# Designing a minibinder against succinate dehydrogenase assembly factor 1

The binder covered a mostly helical surface of mitochondrial succinate dehydrogenase assembly factor 1 from Cutaneotrichosporon, where nonpolar and aromatic side chains lay among several arginines. The 72-residue binder met this surface mainly through its first and third helices. All structures and outcomes here came from a prediction model, and real binding may differ.

Target sequence: MARTGLQKEVIELYRQGVRNAMSKAPDQRQAFLIHLRYNFHHPPLTSRDFTAVEFQIRKFRRTLEMLSQPSTQRIGLSQDMRDWWANEVERAHARATITEMKKAKAASS

Starting binder: MEEEEFTEEMEEIMEQMMSIVMNSPEGDIEDVEEKIDKLLEKAAKKNPPYVIFFVMIAKDLKDISKLLYKLS

Co-folded model of the target and the binder:
């Protein structure tokens, strides 16, 4: 019961954050997505106990509220965020390539 | 490529991915990941410039589905 509620809360917060980022002007969407995902992964969610997970969720909710303020139209990226994002892009390209190879192999078999 | 079409399609696919994680039975990790990968493939065909964003979102949702399973 409590575990299902926490899962739904995490998903809902993440959903709201992505929707907020995509509501920005086209030239700002990436910066907001980077901030959202950076804060989602720093600190990373742990699965050790419910108290730690609840604390991390409250921190993430606070960050989302700050990003969602109507007055927040531009957001700066720290060097740590830029470096992290570059690695994330490389990882995402690697994942996309693996998916295409699996699909091509399945089709040819 | 129009911004409104692009955003609406992304939102629809993301809502479907999130619904899969939210509504799937606990312990059905491989099925959840399979369904998300099918939606990722659909997103890649409809919104090629956003493939990388969809890959990242899909990974995050898979991670979320595993997090609360480990707590059980």
């Amino acid at each position: 019961m409590a575990r299902t509620g926490l899962q739904k809360e995490v998903i809902e917060l993440y959903r709201q954050g992505v929707r907020n980022a995509m509501s920005k002007a086209p030239d700002q969407r990436q910066a907001f997505l980077i901030h959202l995902r950076y804060n989602f992964h720093h600190p990373p969610l742990t699965s050790r106990d419910f108290t730690a997970v609840e604390f991390q969720i409250r921190k993430f909710r606070r960050t989302l509220e700050m990003l969602s303020q109507p007055s927040t139209q531009r957001i700066g990226l720290s060097q740590d965020m830029r470096d992290w994002w570059a690695n994330e892009v490389e990882r995402a390209h690697a994942r996309a390539t693996i998916t295409e190879m699996k699909k091509a192999k399945a089709a040819s078999s | 490529m129009e911004e409104e079409e692009f955003t609406e399609e992304m939102e629809e696919i993301m809502e479907q991915m999130m619904s899969i994680v939210m509504n799937s039975p606990e312990g059905d990790i491989e099925d959840v990941e399979e369904k998300i990968d099918k939606l990722l493939e659909k997103a890649a065909k409809k919104n090629p410039p956003y493939v990388i964003f969809f890959v990242m979102i899909a990974k995050d949702l898979k991670d979320i589905s595993k997090l609360l399973y480990k707590l059980s």

Each design was made from the baseline, the best design up to that point, and compared with it. Changed residues belong to the binder, and the residues they touch belong to the target.

1. The first design changed glutamate 15 to tyrosine, valine 55 to isoleucine and leucine 68 to tyrosine. In helix 1, Glu15 had formed salt bridges with Arg15 and Arg19; in helix 3, Val55 had touched Ala92 and Arg95, and Leu68 had touched Leu6 and Gln7. The design ranked worse. Tyr15 lost both salt bridges and Tyr68 left Leu6 for Arg3, losses that probably outweighed Ile55 reaching Ala96.

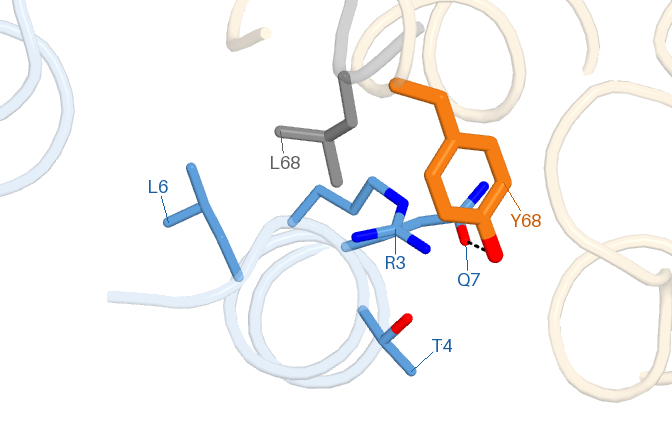
Leucine 68 to tyrosine near target Arg3, Leu6 and Gln7, with the old side chain gray, the new one orange and target residues blue. Dashes in these pictures mark polar contacts in a single prediction; the text goes by what most predictions agree on, which may be fewer bonds.

2. Next, tyrosine 50 was changed to arginine, aspartate 60 to leucine and leucine 71 to isoleucine. Tyr50, in a loop, had grazed Met22 and Arg29, and Leu71 had rested on Asp49 and Phe50. Asp60, in the middle of helix 3, had hydrogen-bonded to Tyr14 and His41 and paired with Arg37. The calculation disfavored the design. The binder shifted, Arg50 found no steady partner and Ile71 moved toward Leu6 and Val53. Leu60 could make none of aspartate's polar bonds, a likely cost.

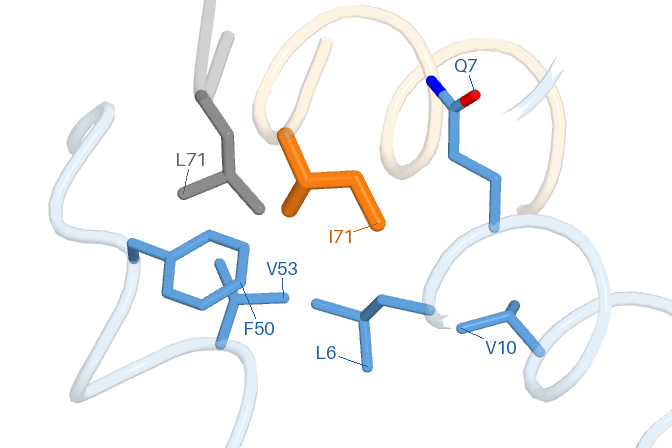
Leucine 71 to isoleucine near target Leu6, Phe50 and Val53, with the old binder laid onto the new pose.

3. Helix 3 received four changes: methionine 56 to leucine, serine 65 to valine, leucine 68 to phenylalanine and lysine 70 to arginine. Met56 had lain against Arg37, Trp85, Glu88, Val89 and Ala92, Ser65 barely against Gln7, Leu68 against Leu6 and Gln7, and Lys70 against Ser47. The combination was predicted to stabilize the complex and became the baseline. Phe68 added Val10, Phe50 and Val53 to its partners, whereas the other three gained none. Filling this nonpolar pocket was the most plausible benefit, although it was not tested alone.

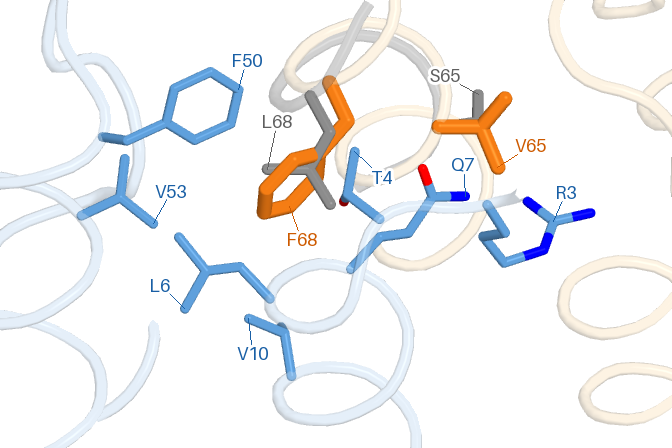
Leucine 68 to phenylalanine and serine 65 to valine beside target Leu6, Gln7, Val10, Phe50 and Val53.

4. This design changed glutamate 3 to leucine, phenylalanine 53 to leucine, aspartate 60 to glutamate and leucine 67 to phenylalanine. Glu3 had touched Pro26, Phe53 had covered Gln30, Leu33, Ile34 and Trp85, Asp60 had held its polar partners, and Leu67 had met Leu45. It ranked worse. Phe67 reached more of the target, but Leu53 retained only Leu33. Glu60 kept its bonds to Arg37 and His41 but lost the one to Tyr14, suggesting that length mattered as well as charge.

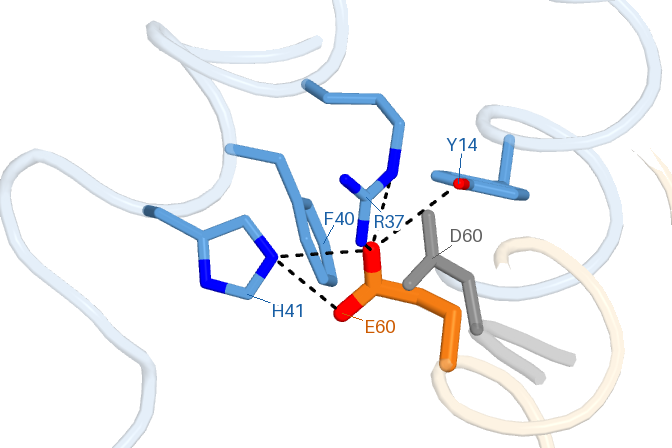
Aspartate 60 to glutamate among target Tyr14, Arg37, Phe40 and His41.

5. Methionine 14 was changed to proline, phenylalanine 53 to arginine and isoleucine 57 to glycine. Met14 had brushed Val18, Phe53 had occupied the patch around Leu33, and Ile57 had leaned on Tyr14. The calculation strongly disfavored the design and could not place the binder reliably. Proline and glycine both tend to weaken helices, and arginine brought charge to a largely nonpolar patch, so any of the three could have been responsible.

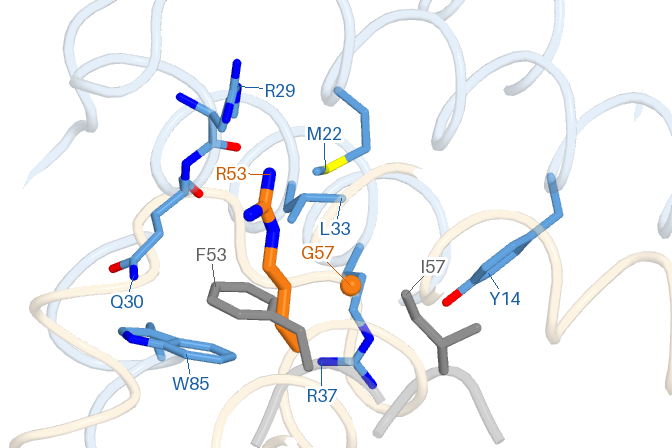
Phenylalanine 53 to arginine and isoleucine 57 to glycine near target Tyr14, Leu33 and Trp85, with the variant laid onto the earlier pose.

6. The changes were glutamate 3 to aspartate, glutamate 15 to aspartate, isoleucine 57 to leucine and phenylalanine 68 to tyrosine. The old residues had contacted Pro26, Arg15, Tyr14 and the Val10 pocket, respectively. The design ranked far worse. The first three replacements kept those partners, but Tyr68 left the pocket for Arg3, Thr4 and Gln7. Its hydroxyl group was probably unsuited to burial there, in keeping with design 1.

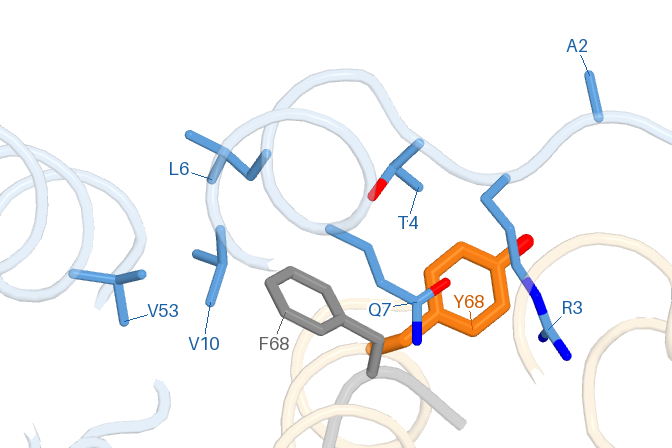
Phenylalanine 68 to tyrosine near target Arg3, Thr4, Gln7, Val10 and Val53.

7. Glutamate 11 was changed to alanine, methionine 22 to glutamate, isoleucine 64 to threonine and phenylalanine 68 to leucine. Glu11 had scarcely reached Met22, the binder's own Met22 had touched Lys8 and Ile11, Ile64 had covered Val10, Ile11 and Phe40, and Phe68 had filled its pocket. The changes were predicted to destabilize the complex. Thr64 lost Phe40, and Leu68 kept only Gln7 and Val10, so thinner nonpolar packing was a likely cause. Glu22 paired with Arg15 but also approached the like charge of Glu12.

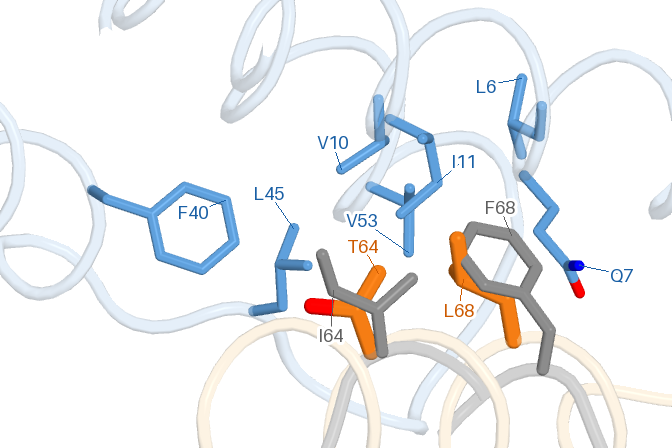
Phenylalanine 68 to leucine and isoleucine 64 to threonine near target Val10, Ile11, Phe40 and Val53.

8. This design changed tyrosine 50 to glutamine, phenylalanine 53 to tyrosine, leucine 56 to tyrosine and isoleucine 64 to lysine. Tyr50 and Phe53 had shared Gln30 and Leu33, Leu56 had sat against Arg37, Trp85 and Ala92, and Ile64 had covered Val10, Ile11 and Phe40. It ranked far worse, and no dependable binding arrangement emerged. Crowding at position 56 and a buried charge at 64 were both plausible explanations.

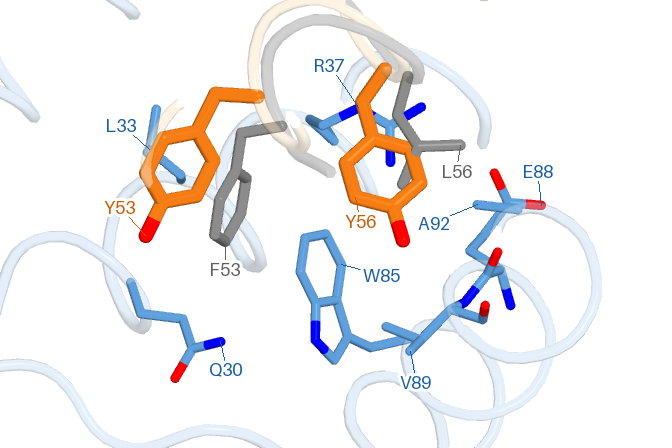
Leucine 56 and phenylalanine 53, each changed to tyrosine, near target Leu33, Arg37, Trp85 and Ala92.

9. Glutamate 15 was changed to aspartate, serine 24 to asparagine, phenylalanine 53 to alanine and leucine 67 to threonine. Glu15 had paired with Arg15, Ser24 had no regular partner, Phe53 had covered the Leu33 patch and Leu67 had touched Leu45. The calculation disfavored the result. Asp15 paired with both Arg15 and Arg19, and Thr67 hydrogen-bonded to the Leu45 backbone, but Ala53 hardly reached Leu33. The new polar bonds apparently could not compensate for the missing ring.

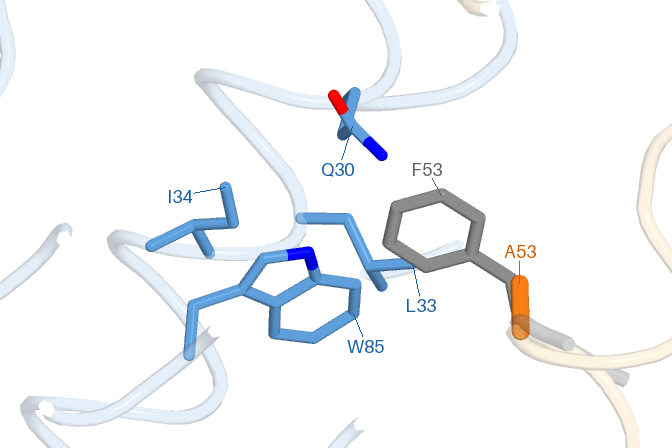
Phenylalanine 53 to alanine beside target Gln30, Leu33, Ile34 and Trp85.

10. The changes were methionine 14 to histidine, aspartate 60 to alanine and leucine 67 to valine. Met14 had grazed Val18, Asp60 had bonded to Tyr14, Arg37 and His41, and Leu67 had rested on Leu45. The design ranked far worse, leaving the binder's position uncertain. Removal of the aspartate's polar bonds was the chief suspect.

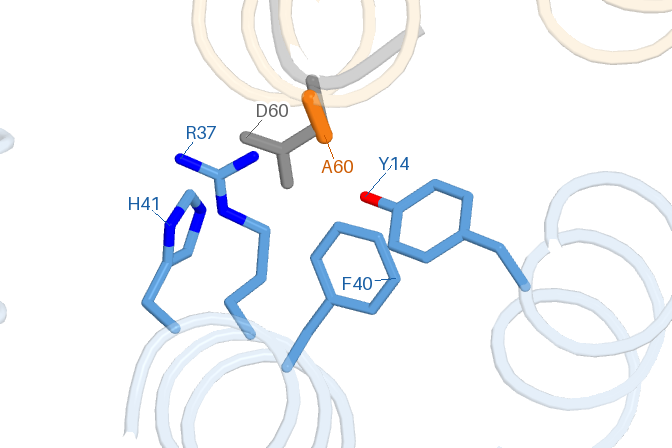
Aspartate 60 to alanine among target Tyr14, Arg37, Phe40 and His41.

11. Phenylalanine 6 was changed to asparagine, methionine 18 to isoleucine and asparagine 47 to tyrosine. Met18, in helix 1, had touched Ile11 and Arg15, while the two loop residues had no lasting contact. The calculation favored this design, which became the baseline. Ile18 kept the same partners and both loop positions stayed free. Nearby, binder Met14 gained Arg15 and binder Phe53 traded Gln30 for Val18, but the contacts offered no clear explanation.

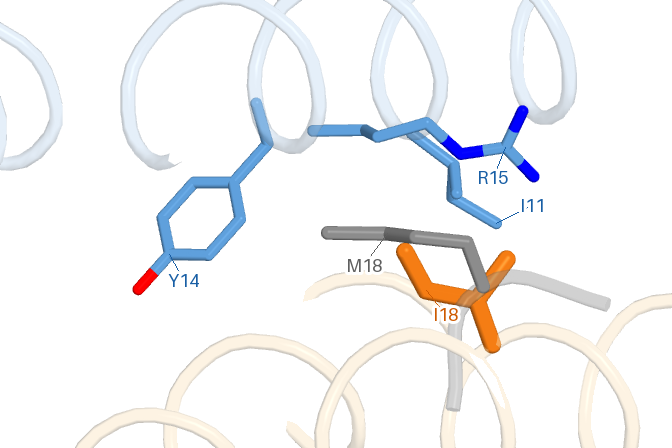
Methionine 18 to isoleucine beside target Ile11, Tyr14 and Arg15.

12. In helix 3, valine 55 was changed to isoleucine and lysine 59 to glutamate. Val55 had touched Ala92, and Lys59 had lain near the like charge of Arg37. The pair was predicted to destabilize the complex greatly. Yet Glu59 formed salt bridges with Arg91 and Arg95, and Ile55 extended to Arg95 and Ala96. Binder Lys62 drew near Arg95 and binder Phe53 lost Val18, but these shifts did not readily account for so large a loss.

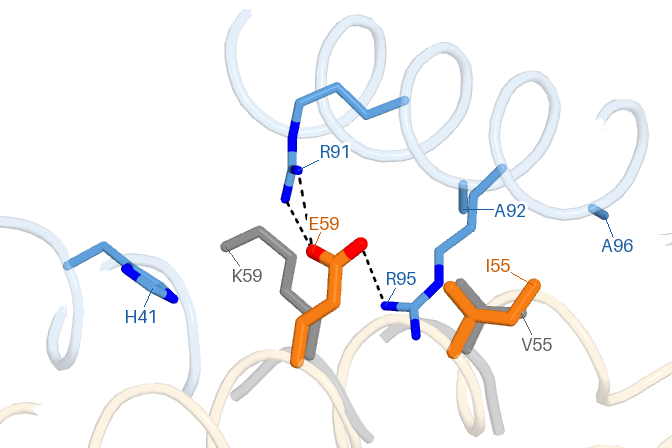
Valine 55 to isoleucine and lysine 59 to glutamate near target Arg91, Ala92, Arg95 and Ala96.

13. This design changed glutamate 2 to leucine, glutamate 11 to leucine and lysine 59 to glutamate. Glu2 had been free, Glu11 had lain against Arg19 and Met22, and Lys59 had been close to Arg37. It ranked better, and all three changes were carried forward. Leu2 reached Gln30, Leu11 offered the same partners a nonpolar surface, and Glu59 paired with Arg95. Since Glu59 appeared here too, suspicion for design 12 fell on Ile55, alone or in combination with it.

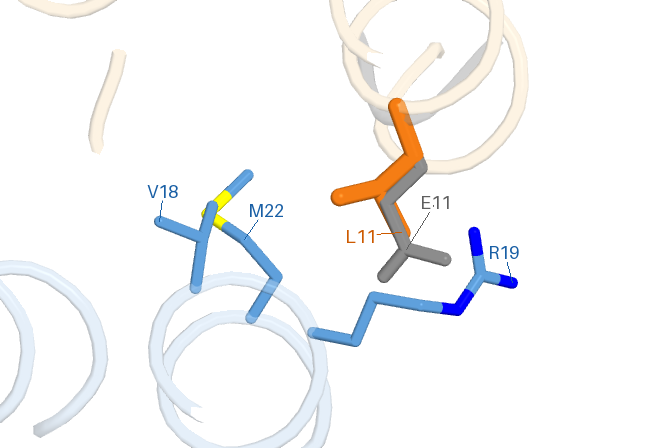
Glutamate 11 to leucine near target Val18, Arg19 and Met22.

14. Leucine 2 was changed to glutamine, methionine 14 to glutamine, aspartate 60 to leucine and phenylalanine 68 to asparagine. Leu2 had touched Gln30, Met14 had touched Arg15 and Val18, Asp60 had held its polar partners, and Phe68 had met Leu6, Gln7 and Val10. The calculation strongly disfavored the design. The binder moved, Gln2 came free, Leu60 merely rested on Tyr14 and Phe40, and Asn68 touched only Thr4. Two probable anchors had been removed at once.

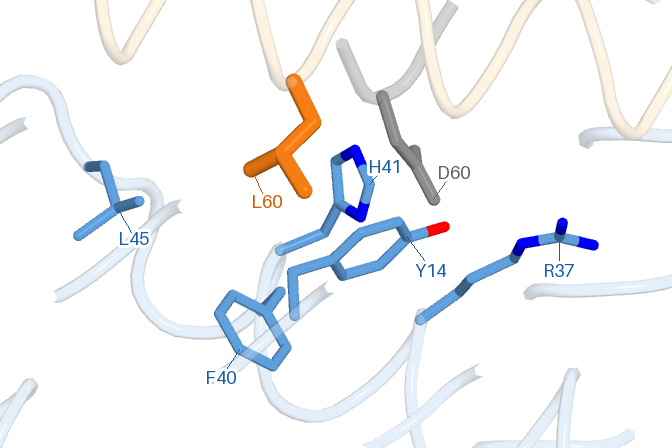
Aspartate 60 to leucine near target Tyr14, Arg37, Phe40 and His41.

15. Helix 3 took the changes isoleucine 57 to tyrosine, aspartate 60 to arginine, phenylalanine 68 to arginine and leucine 71 to asparagine. Ile57 had touched Tyr14 and Val18, Asp60 had paired with Arg37, Phe68 had covered Leu6 and Val10, and Leu71 had lain along Arg48 to Phe50 and against Val53. The design ranked far worse and yielded no trustworthy model of the complex. Arg60 would have faced another positive charge, and Arg68 a nonpolar pocket.

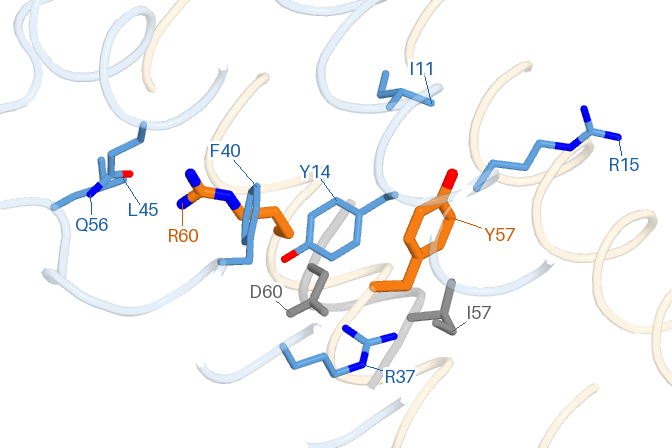
Aspartate 60 to arginine and isoleucine 57 to tyrosine near target Tyr14, Arg37 and Phe40.

16. Aspartate 60 was changed to glycine and leucine 67 to valine. Asp60 had bonded to Tyr14, Arg37 and His41, and Leu67 had touched Leu45 and Val53. A large destabilization of the complex was predicted. Val67 kept Leu45, but Gly60 made only glancing contact with the target. Glycine removed the polar bonds and probably loosened the helix as well.

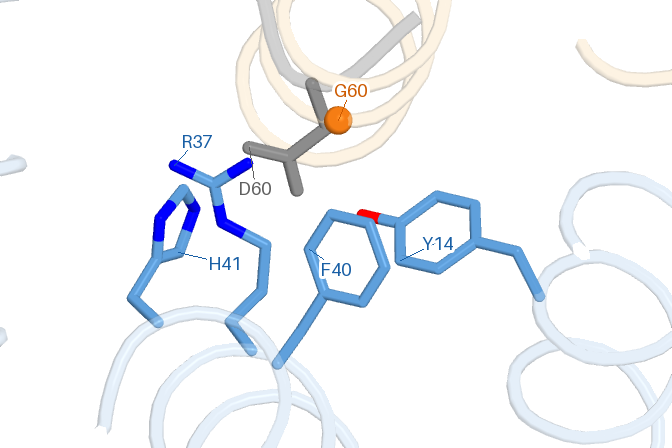
Aspartate 60 to glycine among target Tyr14, Arg37, Phe40 and His41.

17. Glutamate 4 was changed to leucine and leucine 67 to valine. Glu4, in the N-terminal loop, had only brushed Arg29, and Leu67 had touched Leu45 and Val53. The calculation favored the pair, which entered the baseline. Leu4 settled against Met22, Arg29 and Gln30, with a backbone hydrogen bond to Arg29, and binder Leu2 reached Trp85. Val67 again kept only Leu45, so the benefit probably came from the loop. The tolerance of valine here also pointed to Gly60 as the main fault in design 16.

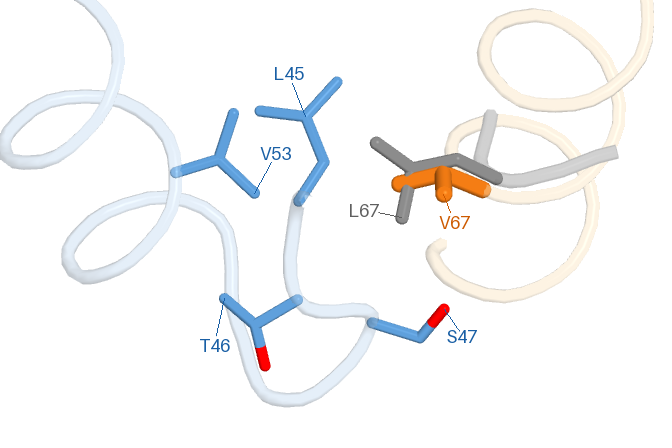
Leucine 67 to valine near target Leu45, Thr46, Ser47 and Val53.

18. The changes were lysine 45 to glutamate, leucine 56 to threonine and isoleucine 64 to glutamate. Lys45, in helix 2, had been near Lys103; Leu56 had touched Arg37, Trp85, Glu88 and Ala92; and Ile64 had covered Val10, Ile11 and Phe40. The design ranked far worse. Glu45 found no partner, Thr56 kept only Arg37 and Glu64 only Val10. Lost nonpolar packing probably outweighed any relief from charge repulsion.

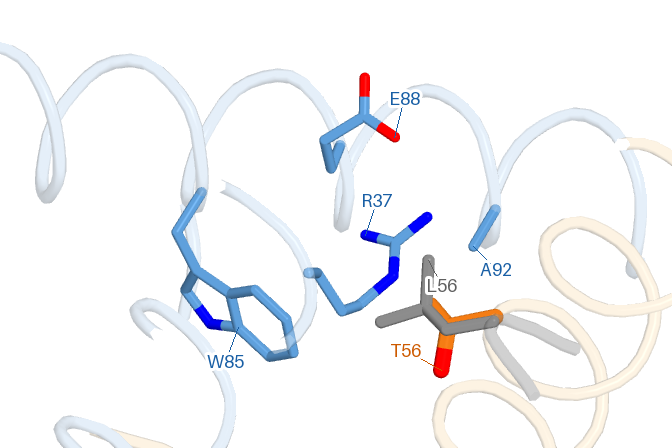
Leucine 56 to threonine beside target Arg37, Trp85, Glu88 and Ala92.

19. This design changed leucine 2 to isoleucine, phenylalanine 53 to histidine and aspartate 63 to lysine. Leu2 had touched Trp85 and Val89 and made a backbone hydrogen bond to Gln30, Phe53 had covered Val18, Met22 and Leu33, and Asp63 had grazed His41. The calculation disfavored it. Ile2 and Lys63 made only faint contacts, while His53 hydrogen-bonded to Gln30 but left Val18 and Met22. Weaker packing at positions 2 and 53 was the likely reason.

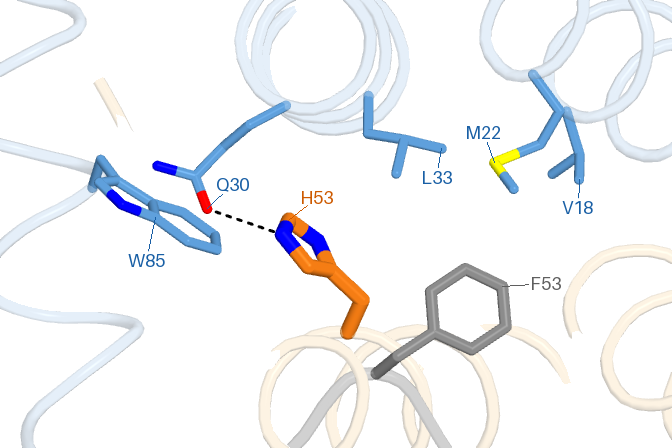
Phenylalanine 53 to histidine near target Val18, Met22, Gln30, Leu33 and Trp85.

The best design overall was design 17, which also carried the changes from designs 3, 11 and 13. It ranked far better than the starting binder, and its interface was predicted with confidence.

Final binder: MLELENTEEMLEIMEQMISIVMNSPEGDIEDVEEKIDKLLEKAAKKYPPYVIFFVLIAEDLKDIVKVFYRLS

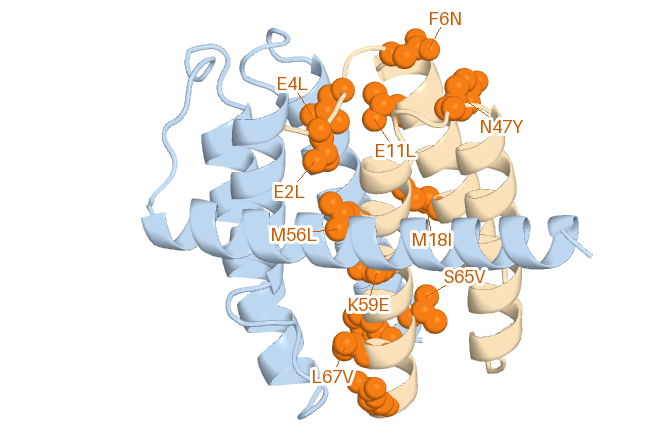
The final complex, with the target pale blue, the binder pale orange and side chains that differ from the start shown as orange spheres.

Against this target, the predictions favored a nonpolar face on binder helix 3 surrounding one short acidic residue. That residue, Asp60, bonded to target Tyr14, Arg37 and His41, and every design that replaced it ranked worse, even with glutamate. Phenylalanine suited position 68, in the pocket of target Leu6, Val10, Phe50 and Val53, and position 53, against target Val18, Met22 and Leu33. Aliphatic side chains suited position 56, against target Trp85 and Ala92, and position 64, against target Val10, Ile11 and Phe40.

Around this core, the favored designs placed leucines at binder positions 2, 4 and 11, and glutamates at 15 and 59 facing the target's arginines. Position 67 accepted leucine or valine. The calculations argued against polar, charged or smaller residues at the core nonpolar positions, tyrosine at 68, proline or glycine within the helices, and possibly isoleucine at 55. Because changes were always made in groups, these preferences remained inferences, best supported where the same pattern recurred across designs.